The target was ribosome maturation factor RimM from Chloroflexota: MVVGKLRHPHGVRGEILLEVITDFPERLQPGVTVLVGEEHQPLRILSRRGHNKGLLVRFNEYTTPETVGVLRNSLVYVTTSDRPPLPEGEYYHHQLLWLRVLDDDGHDLGRIIEILSTGANDIYVVRGESGPDILLPAIDAVIREIDLENGLIHAHLLPGLI

The starting nanobody, numbered sequentially along its chain, was: QVQLQESGGGLVQPGGSLRLSCAASGDLFLFDSVGWYRQAPGHQRELVAVKDRFGNTDYTESVKGRFTISRDNARKMVYLQMNSLKPEDTAVYYCNARREFLFFGENIVYDYWGQGTQVTVSS

Here is the predicted structure of the unmutated complex.
């Protein structure tokens, strides 16, 4: 579902103007992952603020006007209709996609590109800059914190997990 | 499960061209690589072309300069453009997608294959 179109970068903080097409722009909150462009690249909204021609948004993945400018004229999509909030500690998969995963030492393990459902628990598929995708079981012993506001997951790597 | 379906095979004269297509049921972004293999009667399946997720391509020597692999993530399609076809290119061509995972220190590799499409280059 198309919800808007990215216009030009605005200001110096990597904000880009989102021309809003949806009747429900309030769903485009910080922490929401949207799909951008023909490739449907998942990008997570870091911040938003009002503008007379739409919304000024920042994405976690683009922090400067120069870098975010590559997104100009891209359509913005969402994959789901409105859904009720989940109980505390539960998340829709689209909320978790593309979150950055950090280990206990602050090392960046990469981003969640996929969530696999199993009979026992979900598995987060984490893609770093190189090497195989890492499979993290979504259990309390491994997933210590999910910080949607900052787009982060803090994971404890059990011995031998990677 | 990801499914792959090839099309575009057929009969062509030497020196001709064909474009093979492979439709994927899932997002191509998820794969570590996509590729094309071929198998002639009495031979083992051999690599023809591969494209990894970084855009690097590799081709078997006999097709270099004649074949080009490409993909369209938005349409979930993988392509093989085959030019200057020769009778020795006659084979069943298979689309491949590969994922590699690391789980508890173990590398796990999944290969997904299409059903194949026949390419015949007449003499």
């Amino acid at each position: 579902m198309v919800v808007g179109k990215l216009r030009h970068p605005h200001g110096v903080r990597g904000e880009i103007l989102l021309e809003v097409i949806t009747d429900f722009p309030e769903r485009l909150q910080p922490g929401v992952t949207v799909l951008v462009g023909e490739e449907h690249q998942p990008l997570r909204i870091l911040s938003r603020r009002g503008h007379n021609k739409g919304l000024l948004v920042r994405f976690n993945e683009y922090t400067t006007p120069e870098t975010v400018g590559v997104l100009r004229n891209s359509l913005v999509y969402v994959t789901t209709s409105d859904r009720p909030p989940l109980p505390e500690g539960e998340y829709y998969h689209h909320q978790l996609l593309w979150l950055r995963v950090l280990d206990d030492d602050g090392h960046d393990l990469g981003r969640i590109i996929e969530i696999l459902s199993t009979g026992a628990n979900d598995i987060y598929v984490v893609r770093g800059e190189s090497g195989p995708d890492i499979l993290l079981p979504a259990i309390d012993a491994v997933i210590r914190e999910i910080d949607l506001e900052n787009g982060l997951i803090h994971a404890h790597l059990l011995p031998g997990l990677i | 499960q990801v499914q792959l379906q090839e099309s575009g095979g057929g009969l062509v004269q030497p020196g001709g061209s064909l474009r093979l297509s492979c439709a994927a049921s899932g997002d191509l972004f998820l794969f570590d690589s996509v590729g094309w293999y071929r198998q002639a009667p009495g031979h083992q399946r051999e690599l023809v072309a591969v494209k990894d997720r970084f855009g690097n391509t590799d081709y078997t020597e006999s097709v270099k300069g004649r074949f080009t692999i490409s993909r369209d993530n938005a349409r979930k399609m993988v392509y093989l453009q085959m030019n200057s076809l020769k009778p020795e290119d006659t084979a069943v061509y298979y689309c491949n997608a590969r994922r590699e995972f690391l789980f508890f220190g173990e590398n796990i590799v999944y290969d997904y294959w299409g059903q194949g499409t026949q390419v015949t280059v007449s003499s």

All structures and binding outcomes described here were computed, not measured.

The first mutant was Arg99Met/Phe101Trp, in the binder's CDR3. Arg99 had formed salt bridges with the target's Glu114 and Asp133, while Phe101 lay against its Val125, Asp133 and Leu135. In this mutant, the bond with the target was predicted to be far weaker than in the starting design, which remained the incumbent. No reliable pose emerged. Losing the salt bridges or crowding the site with a larger ring could each have been responsible.

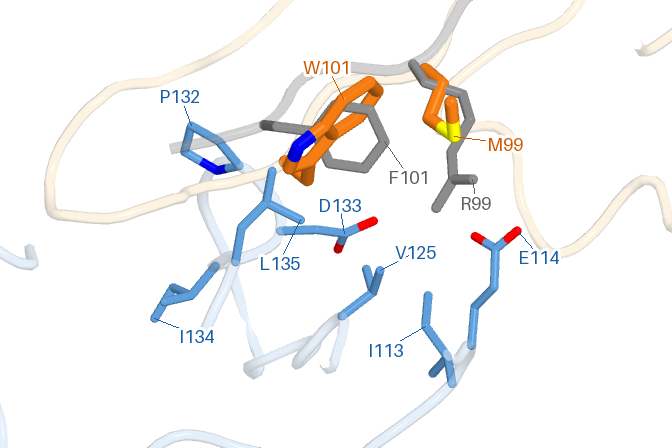
Arg99Met/Phe101Trp is overlaid on the earlier pose, with old side chains gray, new ones orange, and target residues, including Glu114, Val125 and Asp133, blue. Each close-up shows one of several predicted models, with close polar atoms joined by dashes; only those that persist from model to model count as bonds in the text.

Leu30Tyr/Phe103Asn changed a CDR1 leucine that touched the target's Ile113 and Glu114, and a CDR3 ring that rested on its Leu135. Set against the incumbent, its predicted binding was judged about equivalent, and it was not kept. Both new side chains retained those partners, and the backbone hydrogen bond from position 30 to target Arg127 survived, suggesting some latitude at both sites.

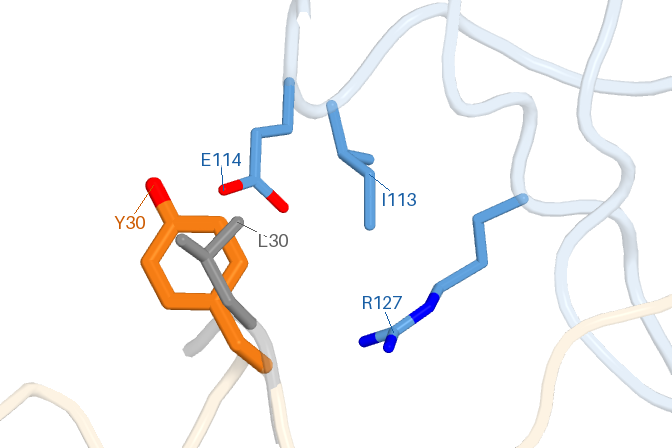
Leu30Tyr is shown beside the target's Ile113, Glu114 and Arg127.

Leu102Ile/Gly105Arg altered two CDR3 residues that paired with the target's backbone, Leu102 at Asp133 and Leu135, and Gly105 at Gly160. The leucine also touched target Pro132 and Ile162. The predicted effect on binding was essentially none, and the incumbent stayed. All these contacts persisted, with Arg105 adding some packing on Gly160. Main-chain hydrogen bonds can survive a substitution provided the new side chain fits, as these apparently did.

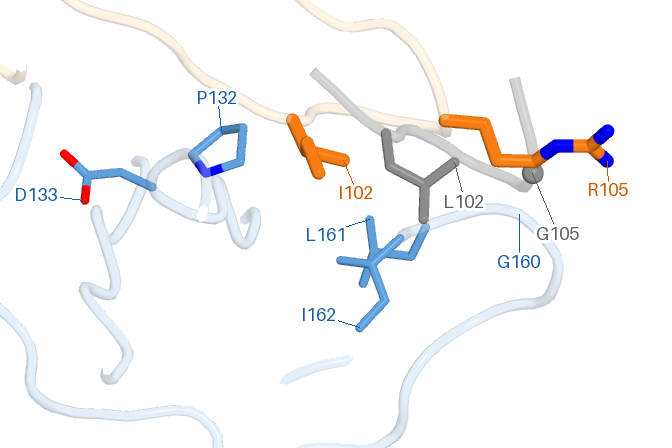
Leu102Ile/Gly105Arg appears with the target's Pro132, Asp133, Gly160 and Ile162.

Phe101His/Leu102Tyr replaced both the ring lying on target Val125 and Leu135 and the leucine touching target Pro132 and Ile162. Here the modelled association was far weaker than the incumbent's, and the binder could not be placed with confidence. Histidine may have been too polar for that hydrophobic patch, or tyrosine too bulky for the neighbouring site.

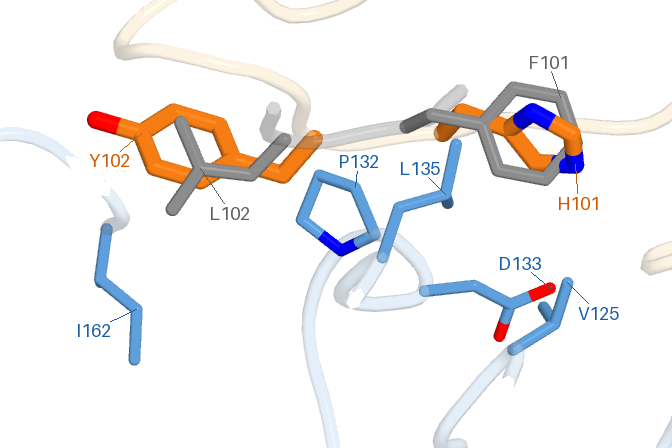
Phe101His/Leu102Tyr is drawn with the target's Val125, Pro132, Leu135 and Ile162.

Leu30Asn changed only the CDR1 leucine that leaned on the target's Ile113 and Glu114. Compared with the incumbent, its predicted binding was judged worse. There was no dependable pose to inspect, but since tyrosine had been tolerated here, a short polar amide probably offered Ile113 too little nonpolar surface.

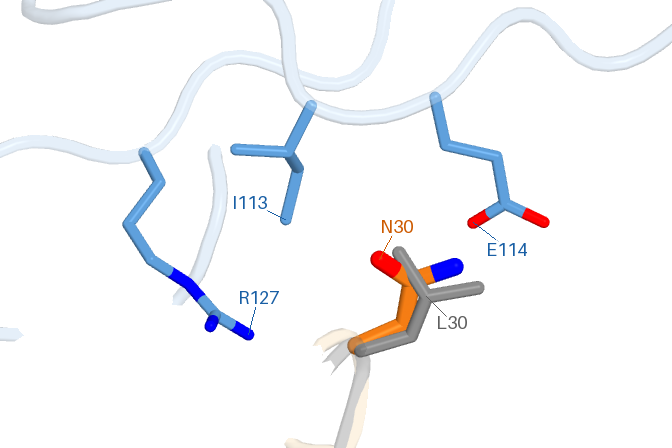
Leu30Asn is superimposed on the earlier pose near target Ile113, Glu114 and Arg127.

Arg53Lys/Phe104Trp combined changes in CDR2 and CDR3. Arg53 had pressed against the target's Arg127, a like charge, and Phe104 had met its Leu161 through both packing and a backbone hydrogen bond. The computed result was an increase in binding, and this mutant became the incumbent.

Lys53 still lay against Arg127, but now made a salt bridge with target Asp133 and a hydrogen bond to the backbone of Gly131. Trp104 kept the backbone bond and spread over the target's Leu158, Gly160 and Leu161. Elsewhere, binder Phe54 gained contact with target Ser130, while binder Arg99 lost its bridge to Asp133 and Leu102 its packing on Pro132. The lysine's new polar partners, the broader indole, or both could explain the gain.

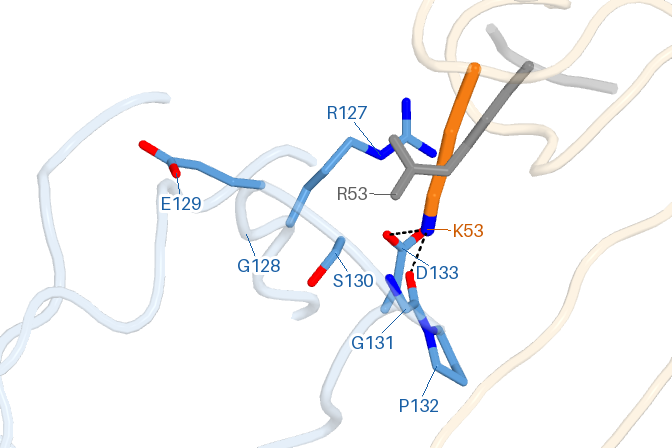
Arg53Lys is shown along the target segment from Arg127 to Asp133.

Leu30Lys/Leu102Phe replaced the leucines that touched target Ile113 and Glu114 from CDR1 and target Ile162 from CDR3. This mutant's hold on the target was predicted to be far weaker than the new incumbent's. Lys30 gained a salt bridge to Glu114 but left Ile113, and Phe102 exchanged Ile162 for Pro132. The backbone bonds remained, so the lost packing on the two isoleucines plausibly outweighed the new charge pair.

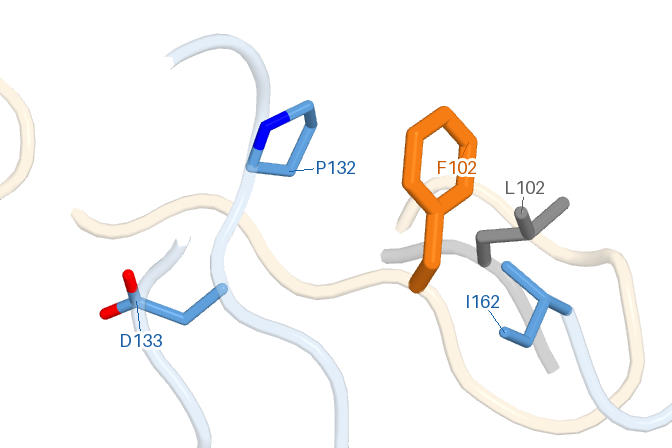
Leu102Phe appears beside the target's Pro132, Asp133 and Ile162.

Phe101Leu/Trp104Tyr reduced the size of two CDR3 side chains, one on target Val125, Asp133 and Leu135, the other on Leu158, Gly160 and Leu161. Weighed against the incumbent, it was judged worse in predicted binding. Leu101 reached only Leu135, and Tyr104 only Leu161, without the backbone bond. Binder Leu102 regained target Pro132, but that seemingly could not offset thinner packing at both sites.

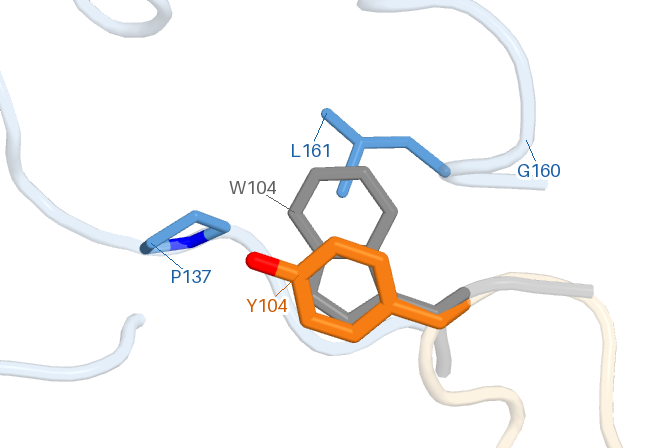
Trp104Tyr is shown near target Pro137, Gly160 and Leu161, with the old binder laid onto the new pose.

Phe101Ser, on its own, removed the ring that covered the target's Val125, Asp133 and Leu135. The predicted effect was a large decrease in binding, with no trustworthy pose. This change isolated position 101, and suggested that the interface depended on covering that hydrophobic patch, which a small hydroxyl side chain could hardly do.

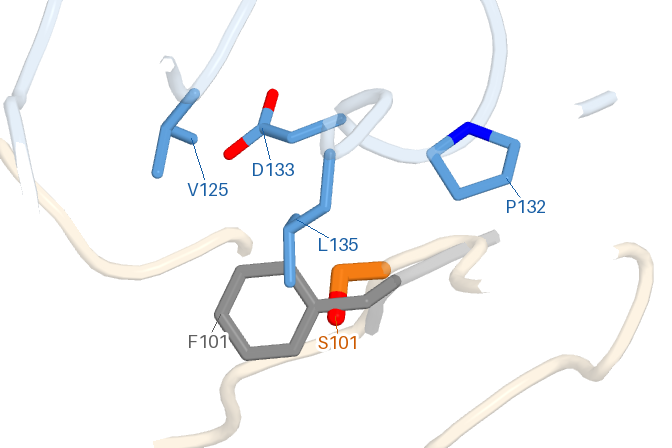
Phe101Ser is drawn with target Val125, Pro132, Asp133 and Leu135.

Phe101Pro/Gly105Lys replaced the same ring along with the glycine hydrogen-bonded to target Gly160. In this mutant, binding was computed to be far weaker than in the incumbent, and the pose was uncertain. Proline lacks both an aromatic face and an amide hydrogen, and might have distorted the backbone pairing on either side. It was the likelier culprit, given that arginine had been tolerated at 105.

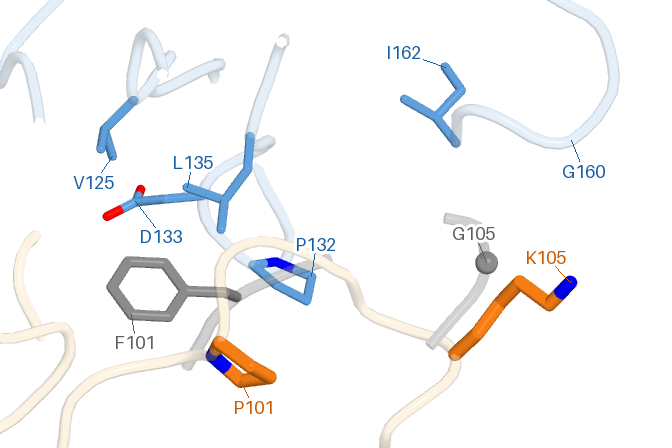
Phe101Pro/Gly105Lys is overlaid on the earlier pose beside target Val125, Leu135 and Gly160.

Asp32Leu/Phe103Leu changed a CDR1 acid lying near the target's similarly charged Asp133, and the ring on its Leu135. Against the incumbent, its modelled binding was judged far worse. No convincing pose was found, and the earlier contacts did not explain the loss, since removing a repulsion should have helped and position 103 had accepted asparagine.

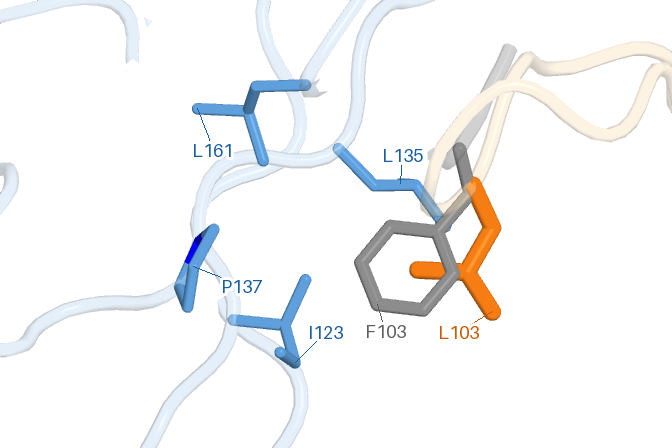
Phe103Leu is placed on the earlier pose among target Ile123, Leu135, Pro137 and Leu161.

Lys53Glu/Asn107Lys reversed the charge of the lysine bonded to target Asp133 and Gly131, and changed a CDR3 residue that only grazed target Pro132. The computed outcome was a steep decrease in binding. The complex could not be modelled reliably, but a glutamate facing Asp133 would be expected to turn attraction into repulsion. A contribution from Lys107 could not be excluded.

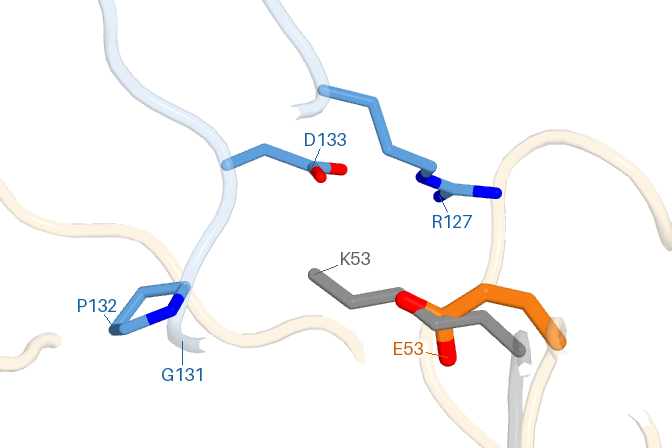
Lys53Glu is superimposed on the earlier pose near target Arg127, Gly131 and Asp133.

Glu100Tyr changed a CDR3 residue that held target Asp133 backbone to backbone. The mutant's bond with the target was predicted to be weaker than the incumbent's. Tyr100 preserved that hydrogen bond, and binder Leu102 even regained target Pro132, so the contacts left this result unexplained.

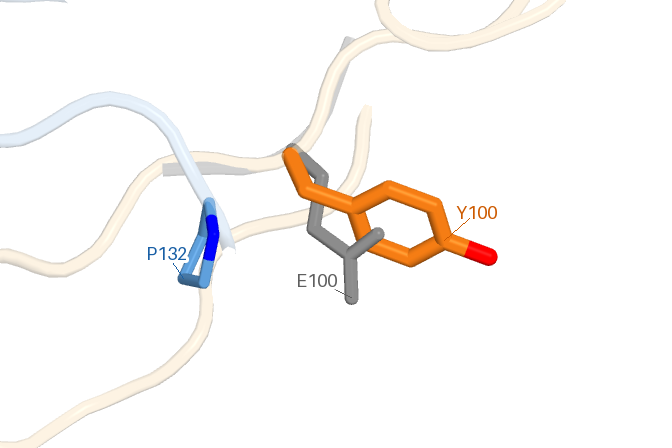
Glu100Tyr is shown next to the target's Pro132.

Phe31Glu/Trp104Tyr altered a CDR1 ring that just brushed target Arg127, and the indole covering target Leu158, Gly160 and Leu161. Beside the incumbent, its predicted binding was judged far worse, and no pose was credible. Tyrosine may again have covered too little of that loop, while Phe31 might have supported the shape of CDR1; the two effects could not be separated.

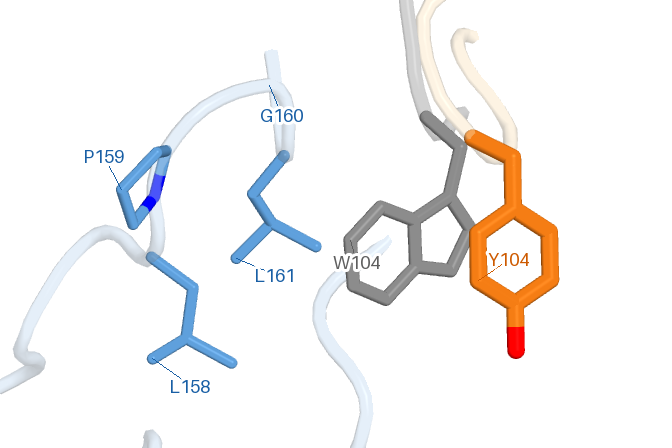
Trp104Tyr is overlaid on the earlier pose against the target loop from Leu158 to Leu161.

Phe103Trp enlarged the CDR3 ring whose only packing partner had been target Leu135. The predicted effect was an increase in binding, and the change was carried forward into a new incumbent. Trp103 kept Leu135 and also reached the target's Ile123 and Pro137. As the sole change it earned the credit, probably because the indole covered hydrophobic surface beyond the reach of phenylalanine.

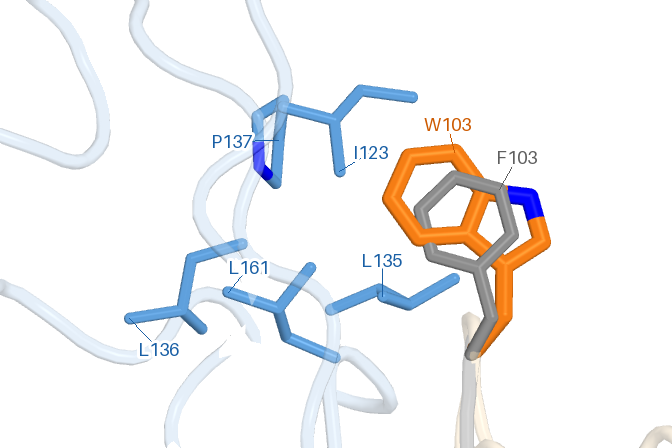
Phe103Trp appears with the target's Ile123, Leu135 and Pro137.

Trp103Phe/Trp104Tyr replaced the adjacent indoles, one lying on target Ile123, Leu135 and Pro137, the other on Leu158, Gly160 and Leu161. In this mutant, the modelled interaction was weaker than in the incumbent. Phe103 touched only Leu135, and Tyr104 lost Leu158, although it kept the backbone bond to Leu161. Both smaller rings appeared to leave useful nonpolar surface uncovered.

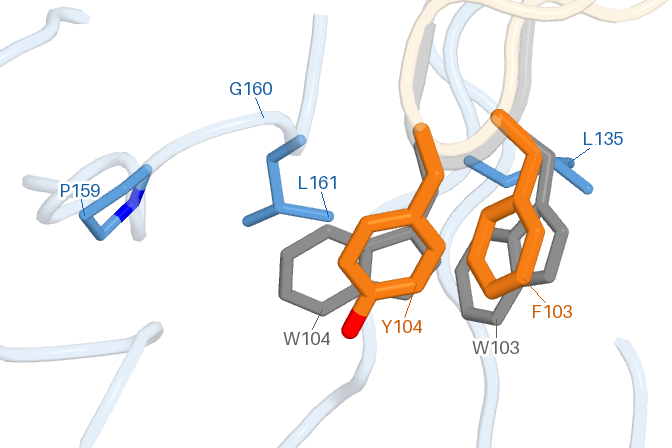
Trp103Phe/Trp104Tyr is shown near target Leu135, Gly160 and Leu161, with the old binder laid onto the new pose.

Asp32Asn/Asp111Asn neutralized two binder acids. Asp32 in CDR1 had only skimmed the target's Arg127 and Gly131, and Asp111 in CDR3 had no consistent target contact. Compared with the incumbent, its predicted binding was judged better, and both changes were kept. Asn32 added only glancing contacts with target Pro132 and Asp133, and Asn111 still had no steady partner. Contacts therefore explained little, though less negative charge near Asp133 may have helped.

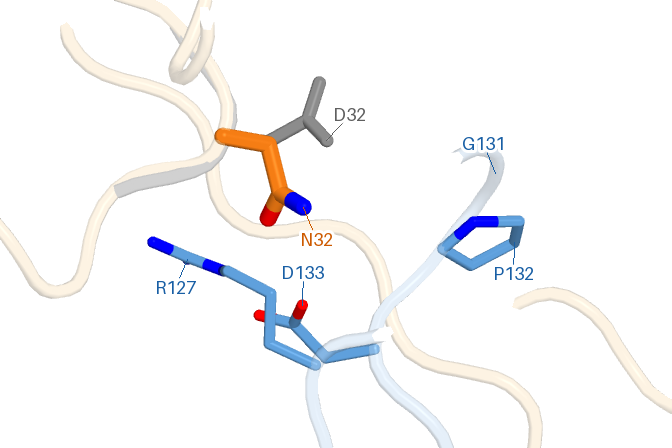
Asp32Asn is drawn with target Arg127, Gly131, Pro132 and Asp133, the old binder superimposed on the new pose.

The best design overall was thus Asp32Asn/Arg53Lys/Phe103Trp/Phe104Trp/Asp111Asn, predicted to bind far better than the start, with an interface modelled at moderate confidence: QVQLQESGGGLVQPGGSLRLSCAASGDLFLFNSVGWYRQAPGHQRELVAVKDKFGNTDYTESVKGRFTISRDNARKMVYLQMNSLKPEDTAVYYCNARREFLWWGENIVYNYWGQGTQVTVSS

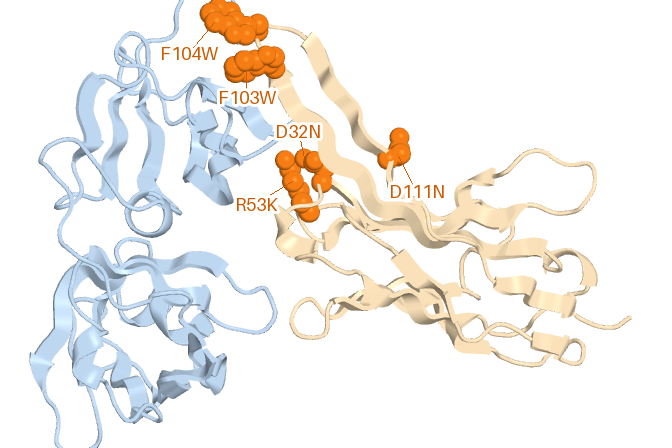
The final complex is shown with the target pale blue, the binder pale orange, and side chains that differ from the start as orange spheres.

Taken together, the predictions favored a CDR3 that paired its backbone with the target's Asp133, Leu135, Gly160 and Leu161 and laid large hydrophobic side chains alongside. They preferred phenylalanine at binder position 101 over target Val125 and Leu135, leucine or isoleucine at 102 against Ile162, tryptophan at 103 reaching Ile123 and Pro137, and tryptophan at 104 across Leu158 and Leu161. Of these, only the preferences at 101 and 103 were supported by single changes.

Around that core, they favored nonpolar packing on target Ile113 from the binder's Phe29 and a leucine or tyrosine at 30. Binder Lys53 and Arg99 supplied positive charges facing target Asp133 and Glu114, and neutral amides at 32 and 111 were preferred as a pair. The predictions argued against replacing Phe101, putting asparagine at 30 or putting tyrosine at 100. Less directly, through paired changes, they also discouraged lysine at 30, an acid at 53, an aromatic ring at 102 and a smaller ring at 104.